# A Minibinder at the Surface of Deoxyribosyltransferase

The target is a deoxyribosyltransferase, and the binder is a 73-residue miniprotein.

Target sequence: MPTKHAIISQPMKGVDPDKVKLQREKAETAVRAAGYEPIDTVYEEDFKYDVNNDVVNPALWHMGLALMRLSKAHMIYMCDGWDTTRGCTLEHQAALAFGVDIMYETN

Starting design: GEDPDVIDFDKLTEADVALVILYVDALPSASPQDRRATIRLLRRYAENPNFNELFRARDPEAFERFIAYVREQ

The binder lies along a target helix and its flanking loop and strands. In the binder's N-terminal loop, Asp3 rests against target Lys13, while Asp5 and Ile7 form backbone hydrogen bonds with target Arg86 and Thr84, respectively. From helix 1, Asp16 makes a salt bridge to target Arg86, the backbone of Leu19 bonds to target Gln93, and Tyr23 lies across target Thr89, His92, Gln93 and Leu96. From helix 2, Gln33, Asp34 and Ala37 gather around target Tyr104.

Every structure and binding outcome here comes from computation, not experiment. All mutations are in the binder, and each mutant is compared with the working design, the best one so far.

## 1. Asp5→Glu, Tyr23→Phe, Gln33→Asn

This mutant is classed as sharply lowering predicted affinity. Phenylalanine lacks the hydroxyl through which Tyr23 bonds to target His92 and the Thr89 backbone. Glutamate lengthens a side chain that bonds to the target's Gly87 backbone, and asparagine shortens one lying against target Tyr104. No reliable placement emerges, so the blame cannot be divided.

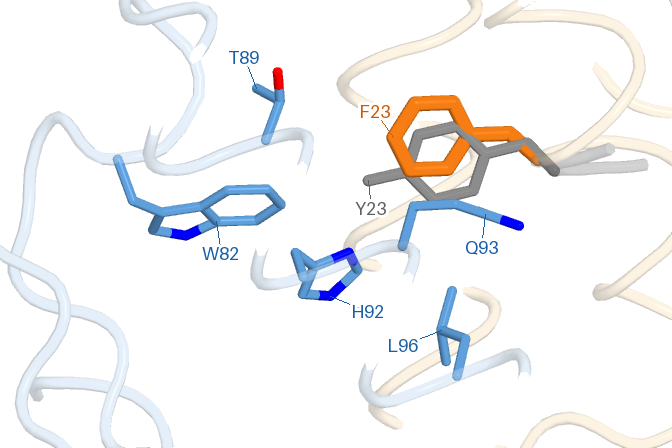
Tyr23→Phe beside target Thr89, His92, Gln93 and Leu96, with the old side chain gray, the new one orange and target residues blue. Dashes in these pictures mark polar contacts in a single prediction; a bond that most other predictions lack is treated as absent in the text.

## 2. Asp5→Tyr, Ile7→Leu, Leu22→Lys

If tested, this combination should come out far behind the working design. Tyrosine puts a bulky ring where a small carboxylate meets the target backbone. Leucine reshapes the side chain lying along target Thr84, Thr85 and Arg86, and lysine brings charge to the edge of target Gln93. The binding mode becomes uncertain, leaving each a possible cause.

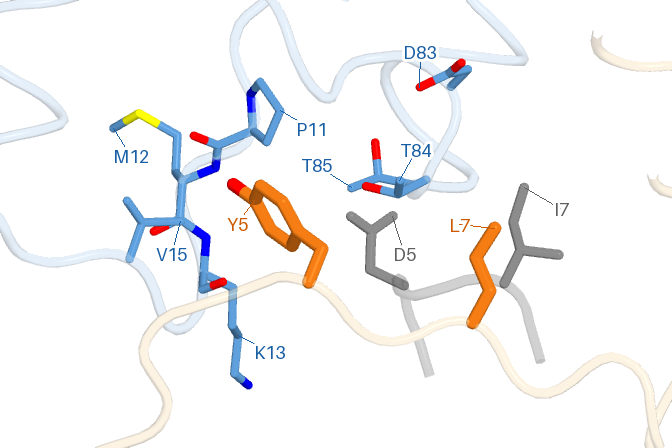
Ile7→Leu and Asp5→Tyr, laid onto the earlier design's pose, near target Lys13, Asp83, Thr84 and Thr85.

## 3. Ile7→Val, Phe9→Tyr, Thr38→Asp

Applied to this binder, these mutations are predicted to be detrimental. Valine offers less surface to the target loop, tyrosine adds a hydroxyl near target Asp83, and aspartate places a charge where Thr38 grazes target His92 and Leu96. Poorer nonpolar packing is plausible, but the complex is too uncertain to confirm it.

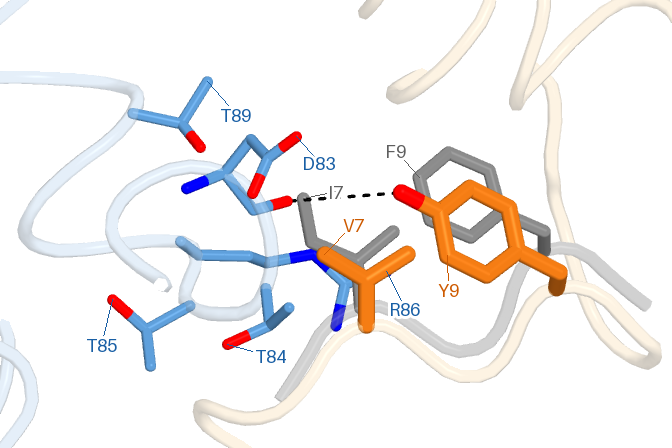
Ile7→Val and Phe9→Tyr beside target Asp83, Thr84, Thr85 and Arg86.

## 4. Pro4→Trp, Tyr23→Leu, Thr38→Asn

The thing to know about this mutant is that it greatly weakens the modelled interaction. Leucine can supply neither the flat ring nor the hydrogen bonds of Tyr23. The other mutations alter marginal contacts, and losing Pro4, near target Arg86, may also loosen the binder's loop. The model finds no convincing way to dock it.

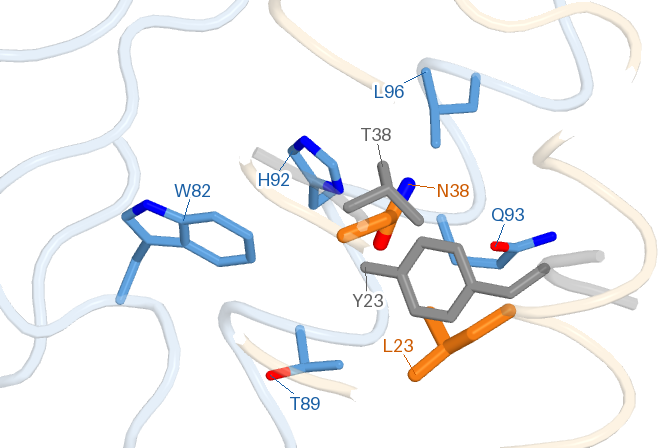
Tyr23→Leu and Thr38→Asn near target Trp82, Thr89, His92 and Leu96.

## 5. Thr13→Asp, Asn50→Asp

This pair is classed as raising predicted affinity, and it becomes the working design. Neither position holds a lasting contact with the target, before or after. Elsewhere, binder Leu19 now packs against target Gln93, and the backbone of binder Leu22 bonds to it. Aspartate just ahead of a helix can stabilize its first turn, so Asp13 may help seat helix 1, though its effect cannot be separated from that of Asp50.

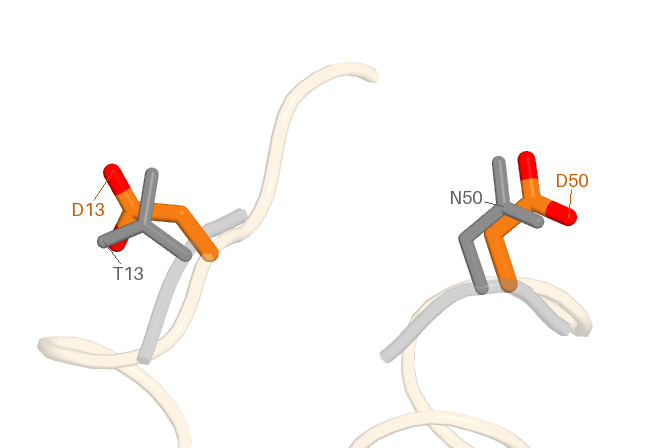
Thr13→Asp and Asn50→Asp, with no target residue near enough to draw.

## 6. Leu22→Ile, Tyr23→Phe, Ala26→Asn

In a test, this mutant would be expected to trail the working design badly. Phe23 still meets target Thr89 and Gln93, but loses the tyrosine's hydrogen bonds and its packing on His92 and Leu96. Ile22 lets go of target Gln93, and binder Leu19 no longer packs there. Asn26 keeps the alanine's contact with target Leu96, reaches Ala97 and bonds to Gln93, apparently too little compensation.

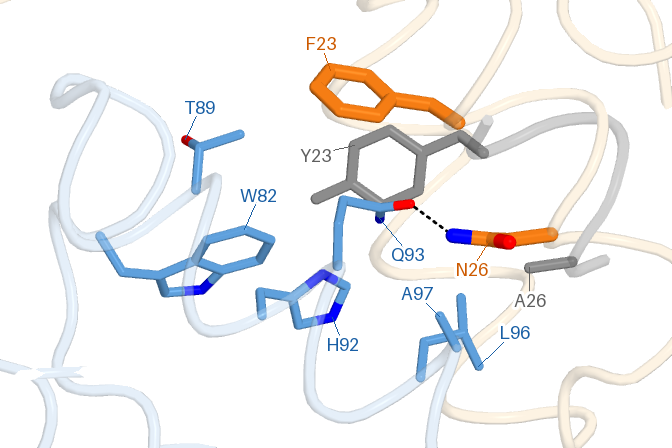
Tyr23→Phe and Ala26→Asn against target Thr89, His92, Gln93, Leu96 and Ala97.

## 7. Asp5→Asn, Tyr23→Arg, Thr38→Ile

These mutations are predicted to be highly detrimental to binding. Asparagine keeps the size of Asp5 but drops its charge, which probably suits the backbone NH groups at the start of the target helix. Arginine replaces a rigid ring with a flexible cation, and isoleucine adds bulk near target His92 and Leu96. The new contacts cannot be assigned with confidence.

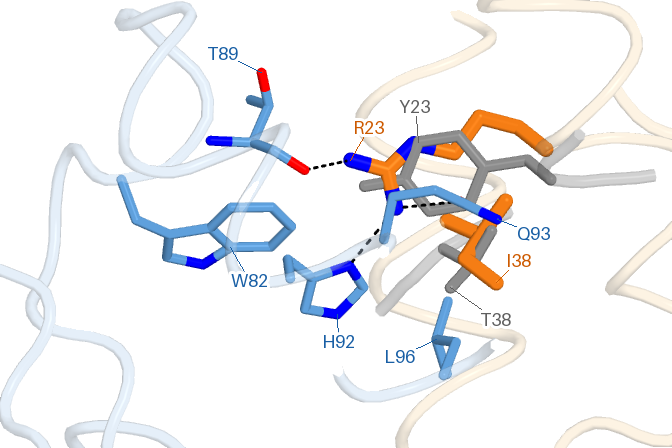
Tyr23→Arg and Thr38→Ile near target Thr89, His92, Gln93 and Leu96.

## 8. Ala30→Met, Asp34→Gly

The main point about this pair is that it severely weakens the computed interaction. Asp34 fits against target Leu96, Ile102 and Tyr104 and hydrogen-bonds to the tyrosine. Glycine removes that side chain and tends to destabilize helices, while methionine may crowd the spot where Ala30 skims target Leu96. No dependable pose remains.

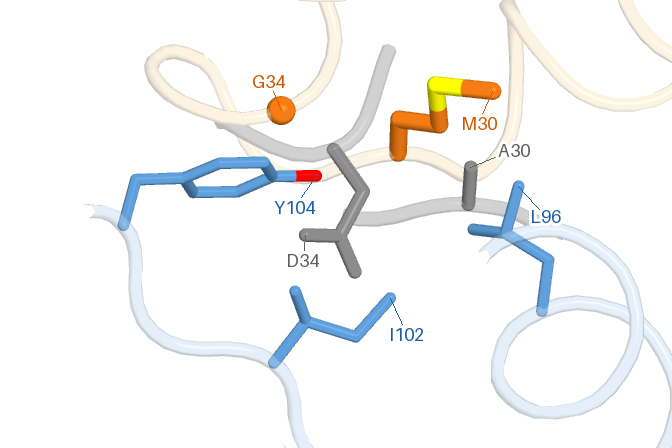
Asp34→Gly and Ala30→Met beside target Leu96, Ile102 and Tyr104.

## 9. Asp16→Phe, Leu19→Phe

This mutant counts as affinity-lowering in the prediction. Phe16 only brushes target Arg86, where aspartate made a salt bridge. Phe19 extends the leucine's packing from target Gln93 to Thr89 and Leu90 and adds a backbone bond to Gln93, but binder Leu22 loses its hold on that glutamine. The broader nonpolar contact seems not to repay these losses.

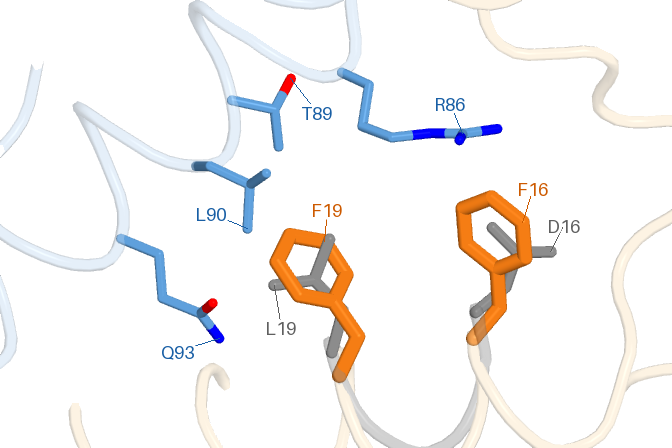
Leu19→Phe and Asp16→Phe against target Arg86, Thr89, Leu90 and Gln93.

## 10. Ile7→Leu, Leu22→Phe

If tested, this pair should fall behind the working design. Leu7 preserves the isoleucine's backbone bond and loop packing. Phe22 touches target Gln93 and Ala97 but gives up its backbone bond to Gln93, while binder Leu19 trades packing for such a bond. Binder Tyr23 also loses its bond to target Thr89, which suggests that helix 1 sits less well.

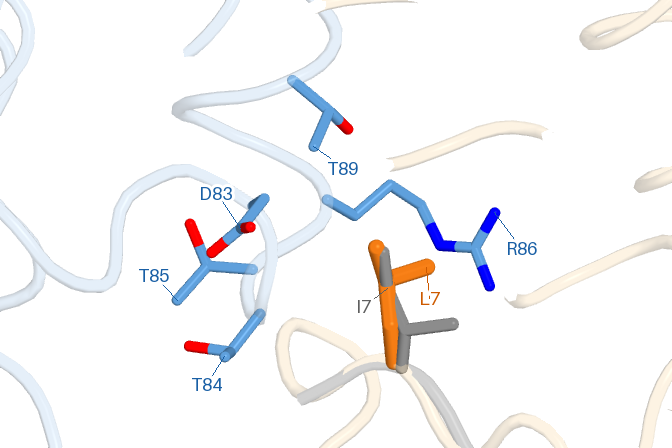
Ile7→Leu beside target Thr84, Thr85 and Arg86.

## 11. Ile7→Leu, Asp16→Leu

Applied to the working design, these mutations are predicted to do great harm to binding, and the pose becomes unreliable. Leu16 cannot pair with the positive charge of target Arg86. Since Leu7 keeps its contacts in mutant 10, the missing salt bridge is the stronger suspect, although mutant 9 loses it with milder consequences.

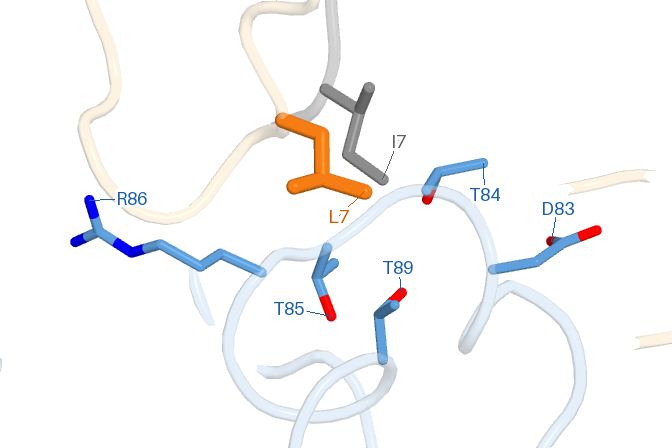
Ile7→Leu near target Asp83, Thr84, Thr85 and Arg86.

## 12. Gln33→Glu, Leu42→Phe

What matters about this pair is that it strengthens the predicted interaction, so both mutations join the working design. Glu33 lies against target Tyr104 as glutamine did, and position 42 stays clear of the target. The contacts do not explain the gain. Glutamate may favor the start of helix 2, or phenylalanine may improve the binder's internal packing.

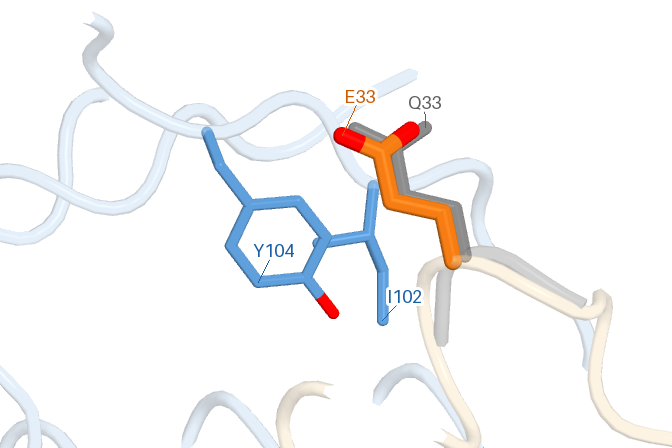
Gln33→Glu beside target Ile102 and Tyr104.

## 13. Pro4→Ile, Asp34→Gly

This mutant is classed as lowering predicted affinity. Gly34 has only glancing contact with target His92, Leu96 and Tyr104, and the aspartate's hydrogen bond and snug fit are gone. Ile4 loses the proline's faint touch on target Arg86. The larger loss at position 34 is the likelier cause.

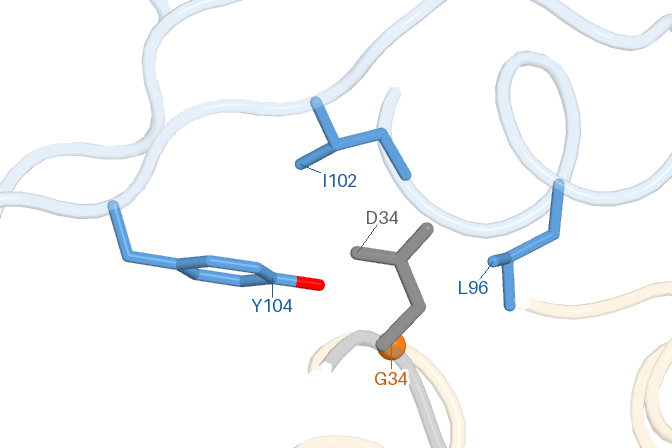
Asp34→Gly facing target Leu96, Ile102 and Tyr104.

## 14. Val6→His, Asp34→Met, Leu41→Arg

Put to a test, this combination should finish far behind the working design. Methionine might suit the nonpolar target Leu96 and Ile102, but it is a poor substitute for aspartate in bonding to Tyr104. The other mutations put large polar groups at the fringe, where Val6 skirts target Lys13, Thr84 and Thr85, and Leu41 skirts Asp83 and Thr89. The resulting arrangement is unresolved.

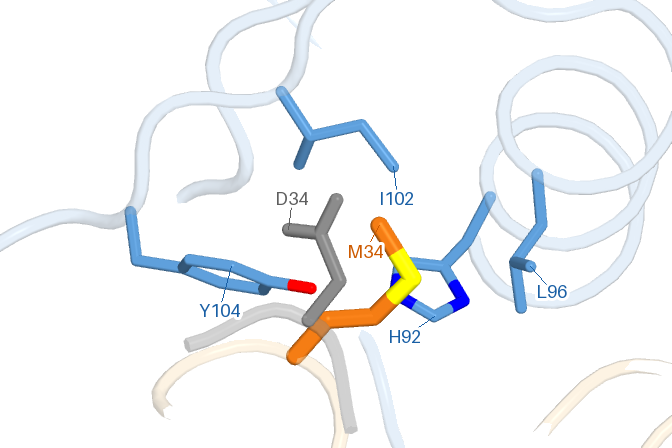
Asp34→Met near target His92, Leu96, Ile102 and Tyr104.

## 15. Asp34→Glu, Tyr45→Asn

These mutations are predicted to be strongly detrimental, leaving no trustworthy pose. Glutamate keeps the charge of Asp34, but its extra methylene may misalign the bond to target Tyr104. Tyr45 only grazes target Thr89, yet removing its ring could disturb the binder's fold, so either mutation may be responsible.

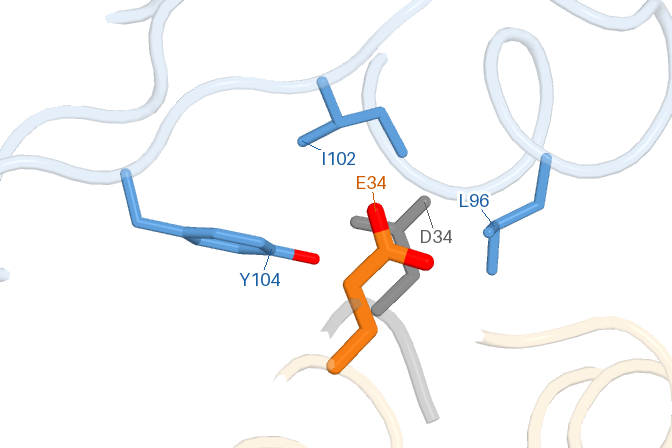
Asp34→Glu beside target Leu96, Ile102 and Tyr104.

## 16. Glu33→Arg, Tyr45→Phe

The thing to know about this pair is that it leaves the predicted interaction about the same, and the working design stands. Arg33 keeps the packing on target Tyr104 and adds a bond to the Ile102 backbone. Phe45 loses the slight contact with target Thr89, and binder Tyr23 stops packing on that residue. Position 33 appears to tolerate either charge.

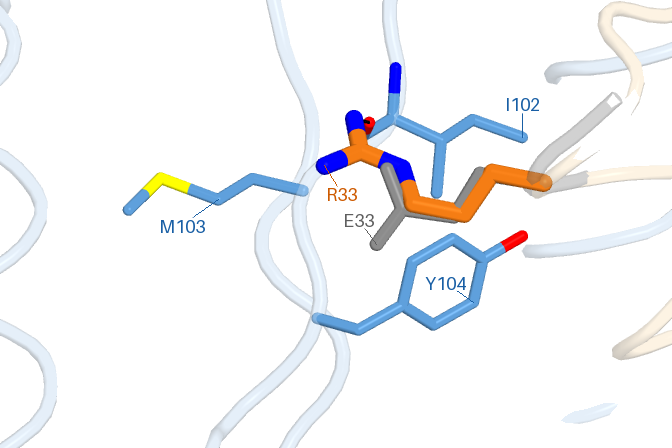
Glu33→Arg beside target Ile102, Met103 and Tyr104.

## 17. Glu2→Gly, Ser29→Gly, Tyr45→Phe

This mutant counts as affinity-enhancing in the prediction, and all three mutations are carried forward. Positions 2 and 29 make no persistent target contact in either form, and Phe45 again sheds the light touch on target Thr89. The contacts offer no explanation. Glycine may ease backbone strain at the N-terminus or the end of helix 1, but no mutation is isolated here.

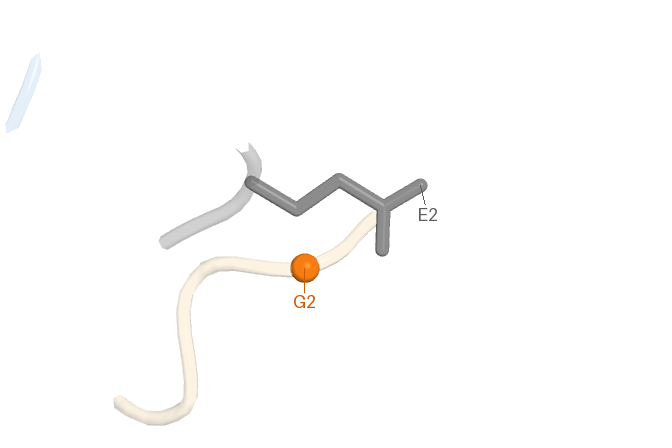
Glu2→Gly, with no target residue within drawing range.

## 18. Asp5→Thr, Asp34→Val, Thr38→Ile

If tested, this mutant should come out far behind the working design. Threonine removes the carboxylate that bonds to the target's Gly87 backbone, valine cannot hydrogen-bond to target Tyr104, and isoleucine enlarges a marginal contact with His92 and Leu96. The binder has no well-defined position, plausibly because polar anchors at both ends of the interface change together.

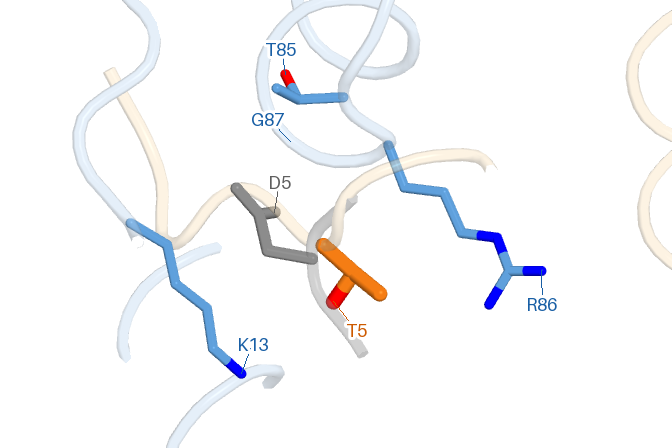
Asp5→Thr near target Lys13, Thr85, Arg86 and Gly87.

## The resulting design

Mutant 17 is the best overall, with a confidently modelled interface and far better predicted binding than the start. It carries Glu2→Gly, Thr13→Asp, Ser29→Gly, Gln33→Glu, Leu42→Phe, Tyr45→Phe and Asn50→Asp. Of these new residues, only Glu33 is in steady contact with the target.

Final design: GGDPDVIDFDKLDEADVALVILYVDALPGASPEDRRATIRLFRRFAENPDFNELFRARDPEAFERFIAYVREQ

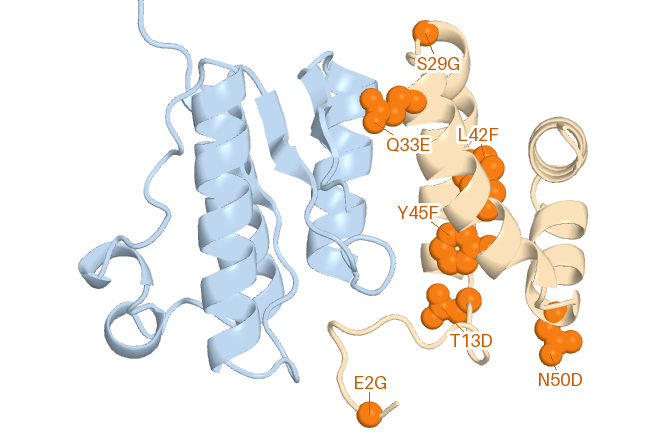
The whole final complex, with the target pale blue, the binder pale orange and side chains that differ from the start as orange spheres.

## What this target wants from a binder

The predictions favor a few well-fitted polar anchors set in nonpolar packing. In the binder's loop, they favor a small carboxylate at position 5 for the target's Gly87 backbone, and isoleucine at 7 along target Thr84 to Arg86. In helix 1, they favor aspartate at 16 opposite target Arg86, leucines at 19 and 22 around Gln93, and tyrosine at 23, its hydroxyl serving Thr89 and His92. In helix 2, they favor aspartate at 34 against target Leu96, Ile102 and Tyr104, while neighboring position 33 accepts long polar side chains.

Every mutant that alters position 5, 7, 16, 23 or 34 is predicted to bind less well, even with conservative replacements, although each also carries other mutations. The predictions therefore argue against resizing these anchors, removing their hydrogen-bonding groups or crowding target Gln93 with aromatic rings. They favor keeping the central contacts and refining the binder around and behind them.